Scientist: The target comes from the DNA-directed RNA polymerase subunit beta of Nocardia panacis: METKADPADTSEARYTHYRNVFGLPATLDFGTGRITVRTSPSLGAVVMPADLGEWVRAHLTRASGGCPPIMCDPVSGRWTALVCPDTGRPDRDLYRKLGRLGVALIGVGLDVDLPTPALAGVEHRGWVVEPCEDAALPPWVVVSAAIGACVVRMALDA

The starting design is a 63-residue minibinder: MKLDLEEGDEVQFILKSPEGYEEPDYLMEKDADEFLEKFKKIASQVSNVKKLVRLPDGELIEL

Predicted complex (target, then binder):
């Protein structure tokens, strides 16, 4: 039986696990216990509403390419998937379509928050889909195609 | 904030790091007011960012 108040489950322990097991280039802020990963040409993040995120997770779980790591933030109602970004210049029409869906591909050089251990009285971010040990992140183009397919399915299922 | 937008106006929403470029993250039109709350929720997923809005006349506002 797992408990949320495990004394060995610290931000430092999580940070070490992110770096050494999952291979994420995480940074720990010792003052706050916050853990972040900086987006780069090899590490991107896609933020989406939780309801869309659930459809995307289910879609990608069925796909042979697998599902990316996905974390949730119950306070904002946002899910964030980690991806390998497209090296090309972003399409303005794509940004408009994503914005209308509440979806964002986070730009390079931004610090994305990763889940930390429970803090008293605060809802915590968690992993919906945990990272895989030494697994490559799926390309953004795969995730964006899934988003497109899921939006159509959600509209038909309404 | 209230955005008095006309047909064809574009509003850019930008998440800028201290070391990053000022590239638009989103281009919105008549639905820019509806997007503002979505933008704040998206921004809550990142640390150490400025939240910027570029108006159609080019004026840049920090949220």
């Amino acid at each position: 039986m797992e408990t949320k108040a495990d004394p060995a489950d610290t931000s430092e322990a999580r940070y070490t696990h992110y770096r050494n097991v999952f291979g994420l280039p995480a940074t720990l802020d010792f003052g706050t216990g916050r853990i972040t990963v900086r987006t780069s040409p090899s590490l991107g993040a896609v933020v989406m509403p939780a309801d869309l995120g659930e459809w995307v997770r289910a879609h990608l779980t069925r796909a042979s390419g697998g599902c990316p790591p996905i974390m949730c933030d119950p306070v904002s109602g946002r899910w964030t998937a980690l991806v390998c970004p497209d090296t090309g210049r972003p399409d303005r029409d794509l940004y408009r379509k994503l914005g209308r869906l509440g979806v964002a591909l986070i730009g390079v050089g931004l610090d994305v928050d990763l889940p930390t251990p429970a803090l008293a009285g605060v809802e915590h971010r968690g992993w919906v889909v945990e990272p895989c040990e030494d697994a490559a992140l799926p390309p953004w183009v795969v995730v964006s195609a899934a988003i497109g397919a899921c939006v159509v399915r959600m509209a038909l299922d309404a | 904030m209230k955005l008095d937008l006309e047909e064809g106006d574009e509003v850019q929403f930008i998440l800028k790091s201290p070391e990053g470029y000022e590239e638009p993250d989103y281009l919105m039109e008549k639905d820019a007011d509806e997007f503002l709350e979505k933008f704040k929720k998206i921004a809550s997923q990142v640390s150490n960012v400025k939240k910027l809005v570029r108006l159609p006349d080019g004026e840049l506002i920090e949220l």

How does it sit?

Colleague: The binder's Ile42, Gln45, Val46 and Ser47, on a helix and the following loop, lie against target strands, with backbone hydrogen bonds to target Asp111 and Asp113. Binder Glu10, Glu19 and Asp31 form salt bridges with target arginines. All structures and binding changes here are computed predictions, not measurements.

Scientist: Does editing the binder's Glu19 to Gly and Leu27 to Met strengthen its hold?

Colleague: No, predicted binding gets far weaker. Glu19 ordinarily pairs with target Arg38, and Leu27 rests against target Arg92 and Arg96. The variant has no reliable placement, so blaming the lost charge is only a guess.

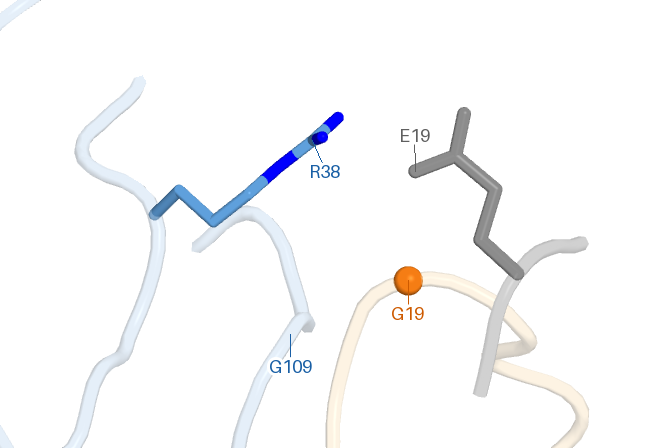
Glu19 to Gly, overlaid on the earlier pose, with the old side chain gray, the new orange, and target Arg38 and Gly109 blue. Dashes in these pictures mark polar contacts in a single prediction; the text follows the consensus of the predictions, so the two can differ.

Scientist: How does Glu29 to Ser with Gln45 to Tyr compare with the start?

Colleague: It falls far short in predicted affinity, with no dependable pose. Glu29 only grazes the target, whereas Gln45 hydrogen-bonds to target Asp73 and Ser76. A bulky ring may not fit that polar site.

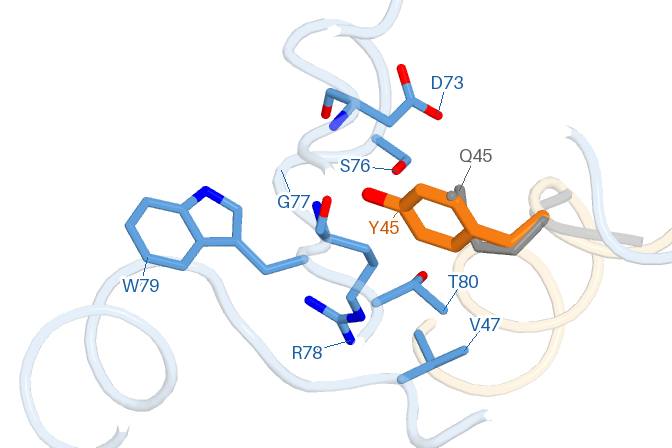
Gln45 to Tyr, overlaid near target Asp73, Ser76 and Arg78.

Scientist: Judge Asp31 to Glu with Ser44 to Gly: does binding drop?

Colleague: Yes, predicted binding drops sharply, and the placement becomes uncertain. In the start, Asp31 pairs with target Arg100 and Ser44's backbone bonds to target Arg125. A longer acid could misalign the pair, or glycine could loosen the helix.

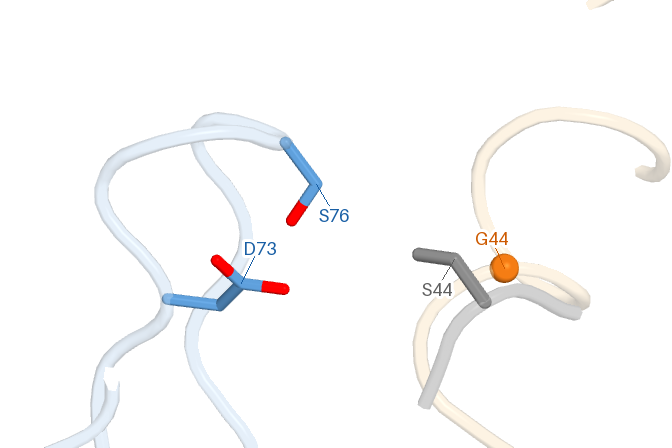
Ser44 to Gly near target Asp73 and Ser76.

Scientist: Would Asp25 to Leu be an upgrade?

Colleague: Yes, a predicted upgrade, making this the current lead. Aspartate just brushes target Tyr95, while leucine settles against target Ala104, a nonpolar spot that probably suits an uncharged residue. Binder Tyr21 and Glu23 also gain contacts with target Val108 and Leu110, respectively, although binder Tyr26 leaves Ala104.

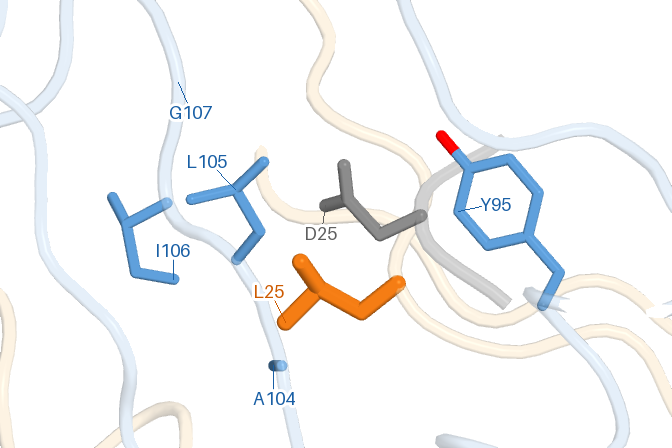
Asp25 to Leu near target Tyr95 and Ala104.

Scientist: If we change Ser17 to Met, does binding suffer?

Colleague: Yes, modelled binding suffers badly, and no trustworthy pose emerges. Serine skims target Gly109 and Leu110, perhaps leaving too little room for methionine.

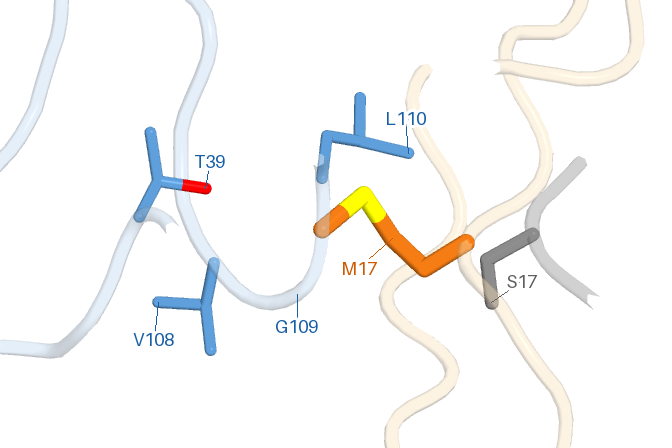
Ser17 to Met, overlaid near target Gly109 and Leu110.

Scientist: Do Leu15 to Phe and Phe35 to Tyr strengthen binding?

Colleague: No, predicted binding stays roughly level, so the current lead stands. Phe15 reaches target Ile106 as well as Leu110, and Tyr35 keeps a ring against target Gly99, but binder Tyr21 loses target Val108.

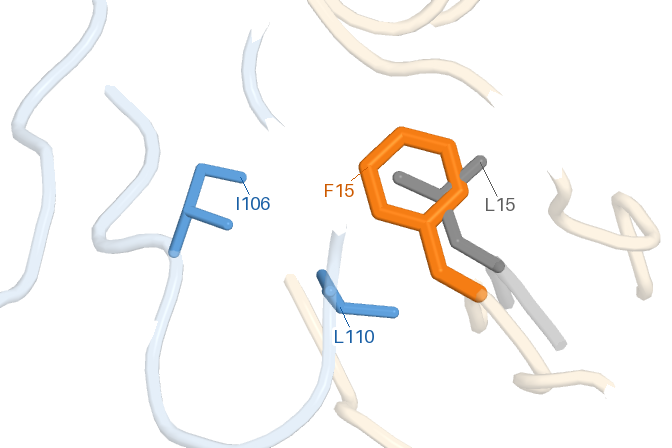
Leu15 to Phe beside target Ile106 and Leu110.

Scientist: How does Leu15 to Ile with Phe35 to Leu compare?

Colleague: Its computed affinity falls far short. Ile15 still meets target Leu110, but Leu35 loses target Gly99, and binder Lys38's hydrogen bond to target Arg100 is among other losses. A flat ring may cover glycine's exposed backbone better, though neither edit is isolated.

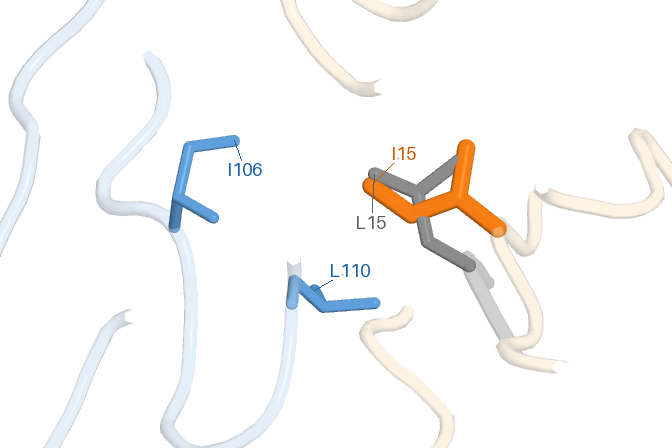
Leu15 to Ile beside target Ile106 and Leu110.

Scientist: Does binding drop with Glu19 to Trp and Glu23 to Asp?

Colleague: Yes, steeply in the prediction, leaving no credible pose. Tryptophan cannot replace Glu19's salt bridge to target Arg38. Glu23 pairs with target Arg89 and bonds to target Gly107's backbone, contacts that aspartate might not reproduce.

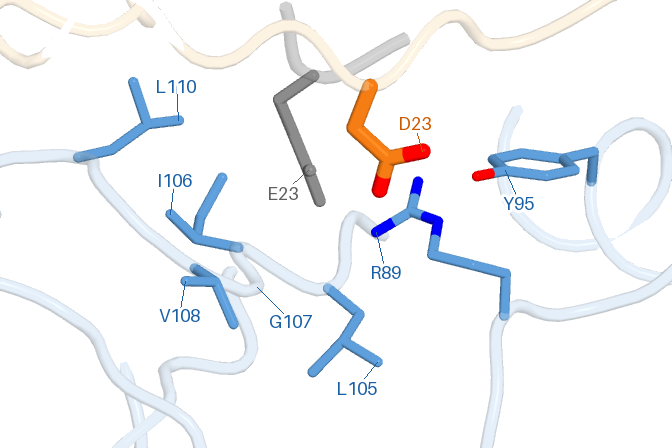
Glu23 to Asp, overlaid near target Arg89 and Gly107.

Scientist: Suppose we change Glu23 to Phe and Ser44 to Glu. Is that an upgrade?

Colleague: No, a predicted downgrade. Phe23 lies along target Gly107 through Leu110 but gives up the salt bridge and hydrogen bond. Glu44 keeps its backbone bond while bringing negative charge near target Asp73. Either could hurt.

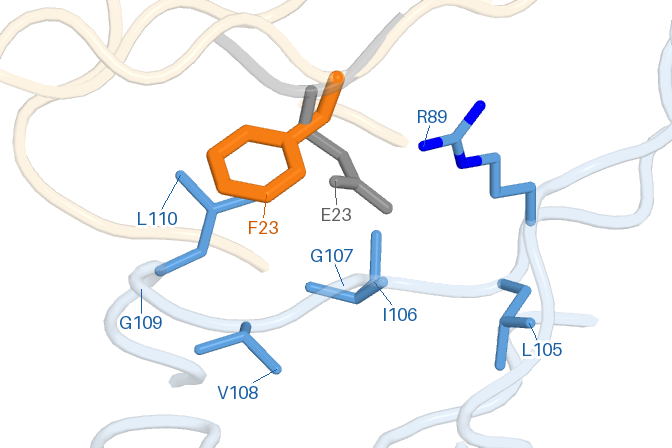
Glu23 to Phe near target Arg89 and Gly107 through Leu110.

Scientist: Would binding suffer with Glu10 to Val and Lys38 to Arg?

Colleague: Yes, it is expected to suffer greatly, and the binder cannot be placed reliably. Valine cannot make Glu10's salt bridges to target Arg92 and Arg96. Replacing Lys38 might also disturb its bond to target Arg100's backbone.

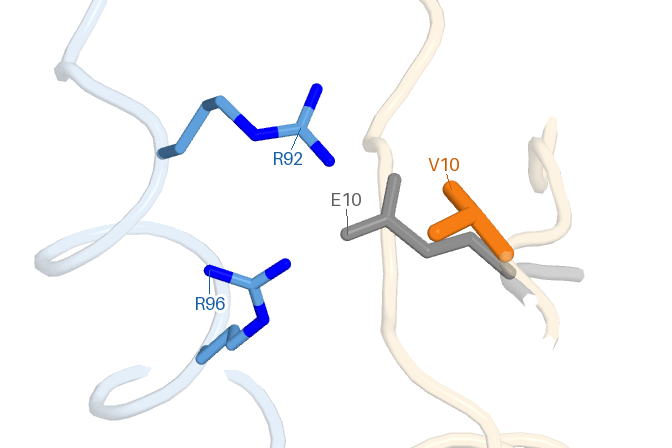
Glu10 to Val, overlaid near target Arg92 and Arg96.

Scientist: Do Ser44 to Val and Gln45 to Met tighten the hold?

Colleague: No, predicted binding gets much weaker, with no settled pose. Methionine cannot reproduce glutamine's hydrogen bonds to target Asp73 and Ser76, and branched valine suits helices poorly, so both are suspects.

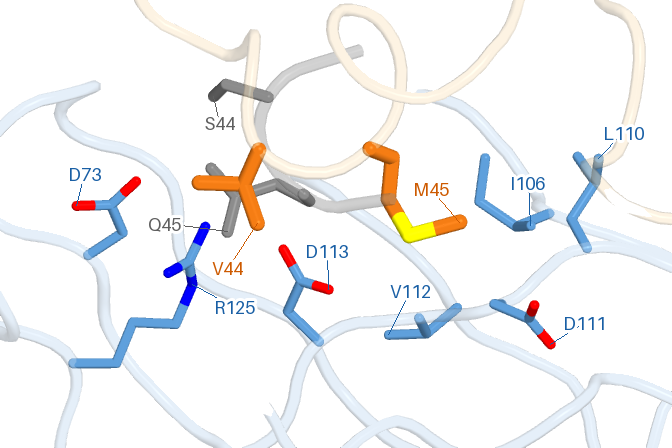
Gln45 to Met and Ser44 to Val, overlaid near target Asp73, Asp113 and Arg125.

Scientist: How does Glu10 to Gln compare with the current lead?

Colleague: It falls far short in modelled affinity and lacks a convincing placement. Glutamine keeps the size but removes the charge, suggesting that attraction to target Arg92 and Arg96 is what matters.

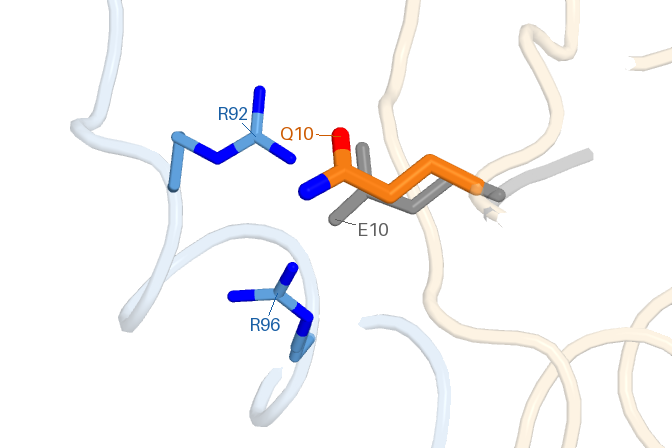
Glu10 to Gln, overlaid near target Arg92 and Arg96.

Scientist: Judge Glu23 to Ser with Leu27 to Tyr: does binding drop?

Colleague: No, predicted binding climbs, and this becomes the current lead. Ser23 loses the bridge to target Arg89 but keeps the hydrogen bond to target Gly107. Tyr27 touches target Arg92 as well as Tyr95. Broader packing may help, but the credit cannot be divided.

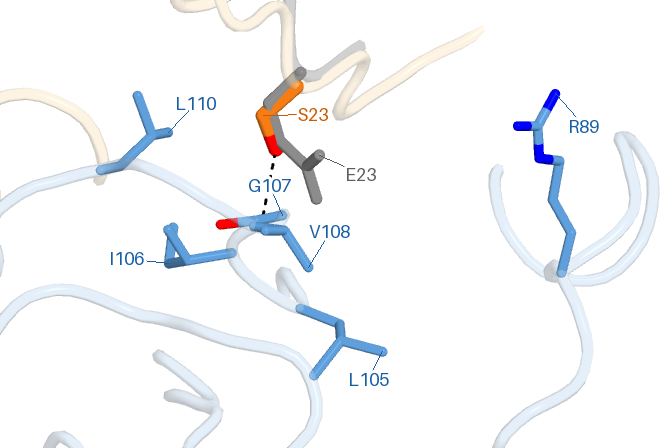
Glu23 to Ser near target Arg89, Gly107 and Leu110.

Scientist: Would Ser17 to Phe be an upgrade?

Colleague: No, a large predicted downgrade, with the pose unresolved. As with methionine, crowding where serine skims target Gly109 and Leu110 is plausible.

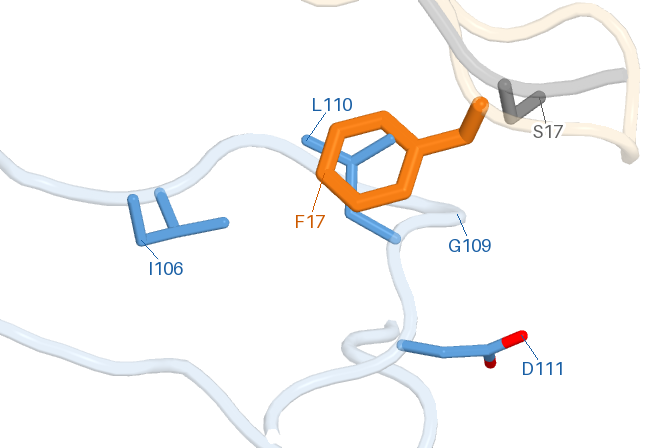
Ser17 to Phe, overlaid near target Gly109 and Leu110.

Scientist: Would binding suffer with Tyr21 to Asn and Leu25 to Gln?

Colleague: No, it is predicted to hold steady, and the pair is not kept. Asn21 adds a hydrogen bond to target Gly109's backbone, and Gln25 still meets target Ala104. Lost packing by binder Tyr26 and Tyr27 may offset any gain.

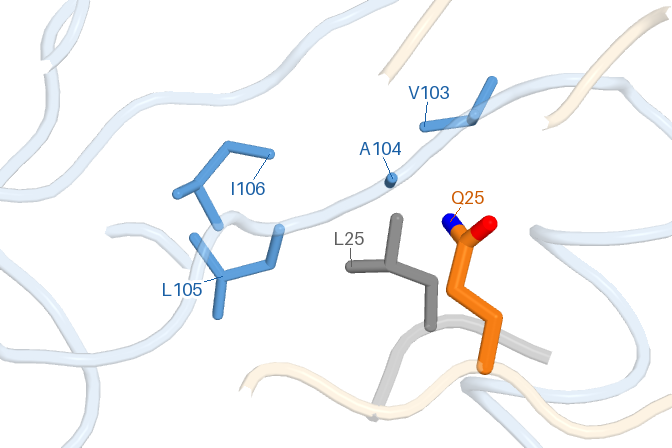
Leu25 to Gln near target Ala104 and Leu105.

Scientist: Do Ser17 to Thr and Tyr27 to Asp strengthen binding?

Colleague: No, computed binding gets weaker. Thr17 remains marginal, while Asp27 trades ring packing against target Arg92 and Tyr95 for a salt bridge to that arginine. This apparently fails to compensate, as binder Glu19, Tyr21 and Leu25 also lose contacts.

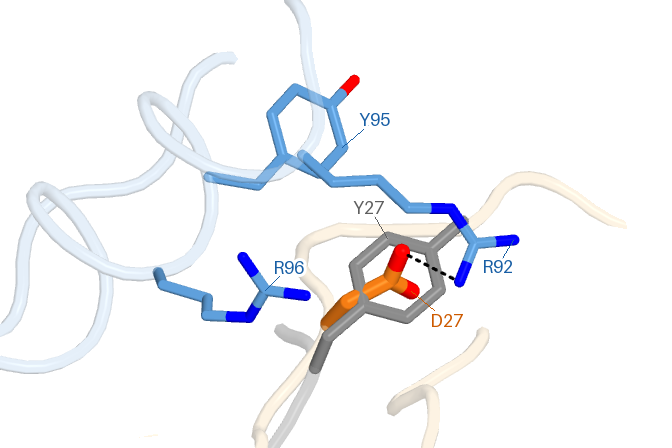
Tyr27 to Asp near target Arg92, Tyr95 and Arg96.

Scientist: How does Phe35 to Tyr alone compare?

Colleague: It closely matches the current lead in predicted affinity and is not adopted. Either ring covers target Gly99 and Arg100, so the hydroxyl seems to add little.

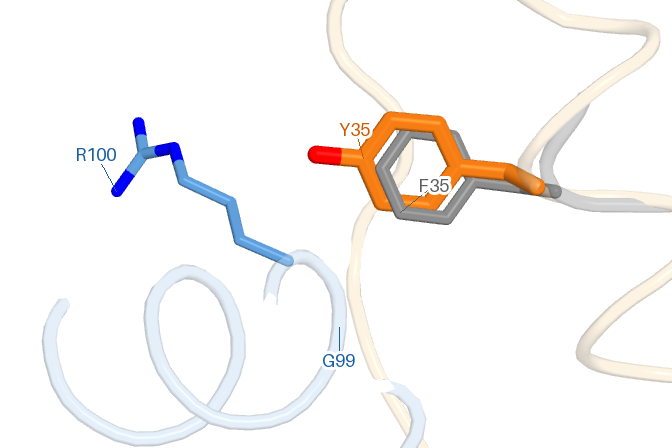
Phe35 to Tyr beside target Gly99 and Arg100.

Scientist: Does binding drop with Glu10 to Ile and Ser17 to Pro?

Colleague: Yes, predicted binding plunges, and no pose is dependable. Isoleucine removes the charge facing target Arg92 and Arg96, and proline may distort the binder's first strand.

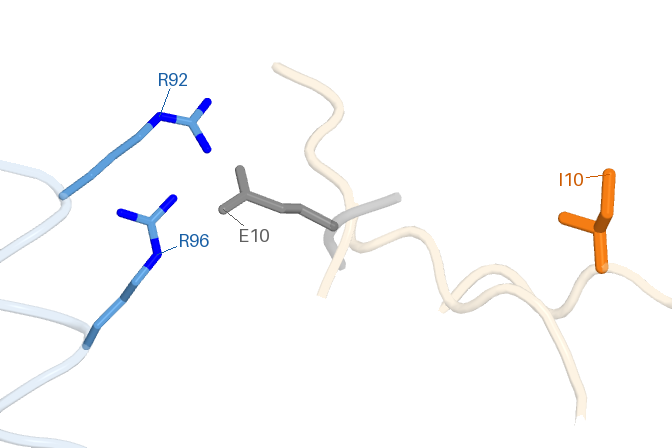
Glu10 to Ile, overlaid near target Arg92 and Arg96.

Scientist: Suppose we change Leu25 to Gln and Asp33 to Gln. Is that an upgrade?

Colleague: Yes, a predicted upgrade, and both edits are kept. Position 25 shifts from target Ala104 to Tyr95. Binder Ser23 gains a hydrogen bond to target Leu105's backbone, and binder Asp31 regains its bridge to target Arg100, though some packing is lost. Position 33 has no stable contact either way, so contacts do not explain its role. Gln25 also appears in the level result with Asn21, so it cannot take sole credit.

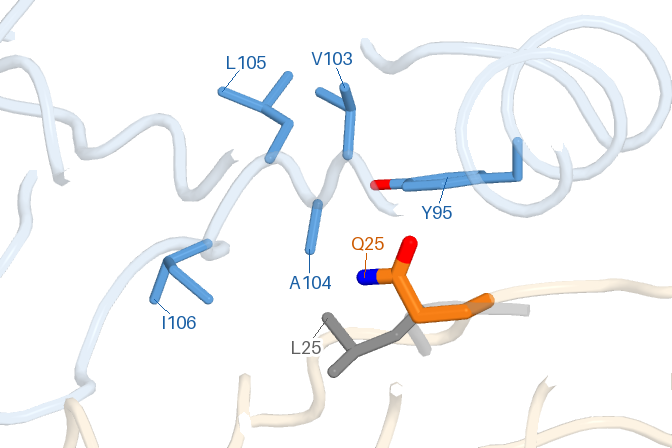
Leu25 to Gln near target Tyr95 and Ala104.

Scientist: Which design is best overall?

Colleague: That one, with far better predicted binding than the start and a confidently modelled interface. It carries Glu23 to Ser, Asp25 to Gln, Leu27 to Tyr and Asp33 to Gln: MKLDLEEGDEVQFILKSPEGYESPQYYMEKDAQEFLEKFKKIASQVSNVKKLVRLPDGELIEL

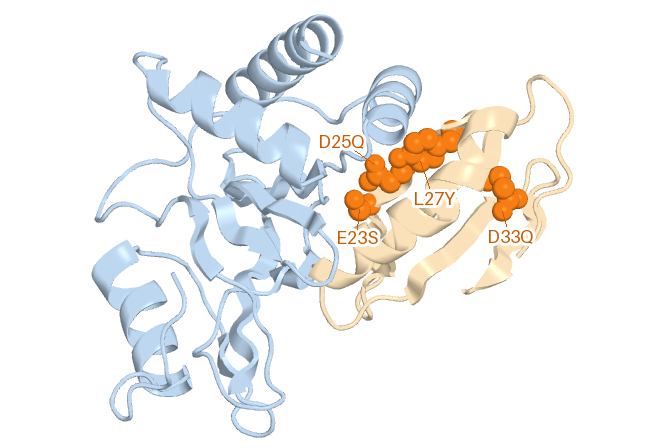
The final complex, with the target pale blue, the binder pale orange, and side chains that differ from the start as orange spheres.

Scientist: What does this target want from a binder?

Colleague: The predictions favor an acid at binder position 10, facing target Arg92 and Arg96, and a small residue at 17. Paired edits suggest, less firmly, keeping binder Glu19 and Asp31 for target Arg38 and Arg100, and binder Gln45 for hydrogen bonds to target Asp73 and Ser76.

They also favor a small hydrogen-bonding residue at binder position 23, an uncharged one at 25, and aromatic rings at 27 and 35, both of which end up against target Gly99. They argue most directly against neutralizing position 10 or adding bulk at 17, and more tentatively against trading the hydrogen bonds at 23 and 45 for nonpolar bulk.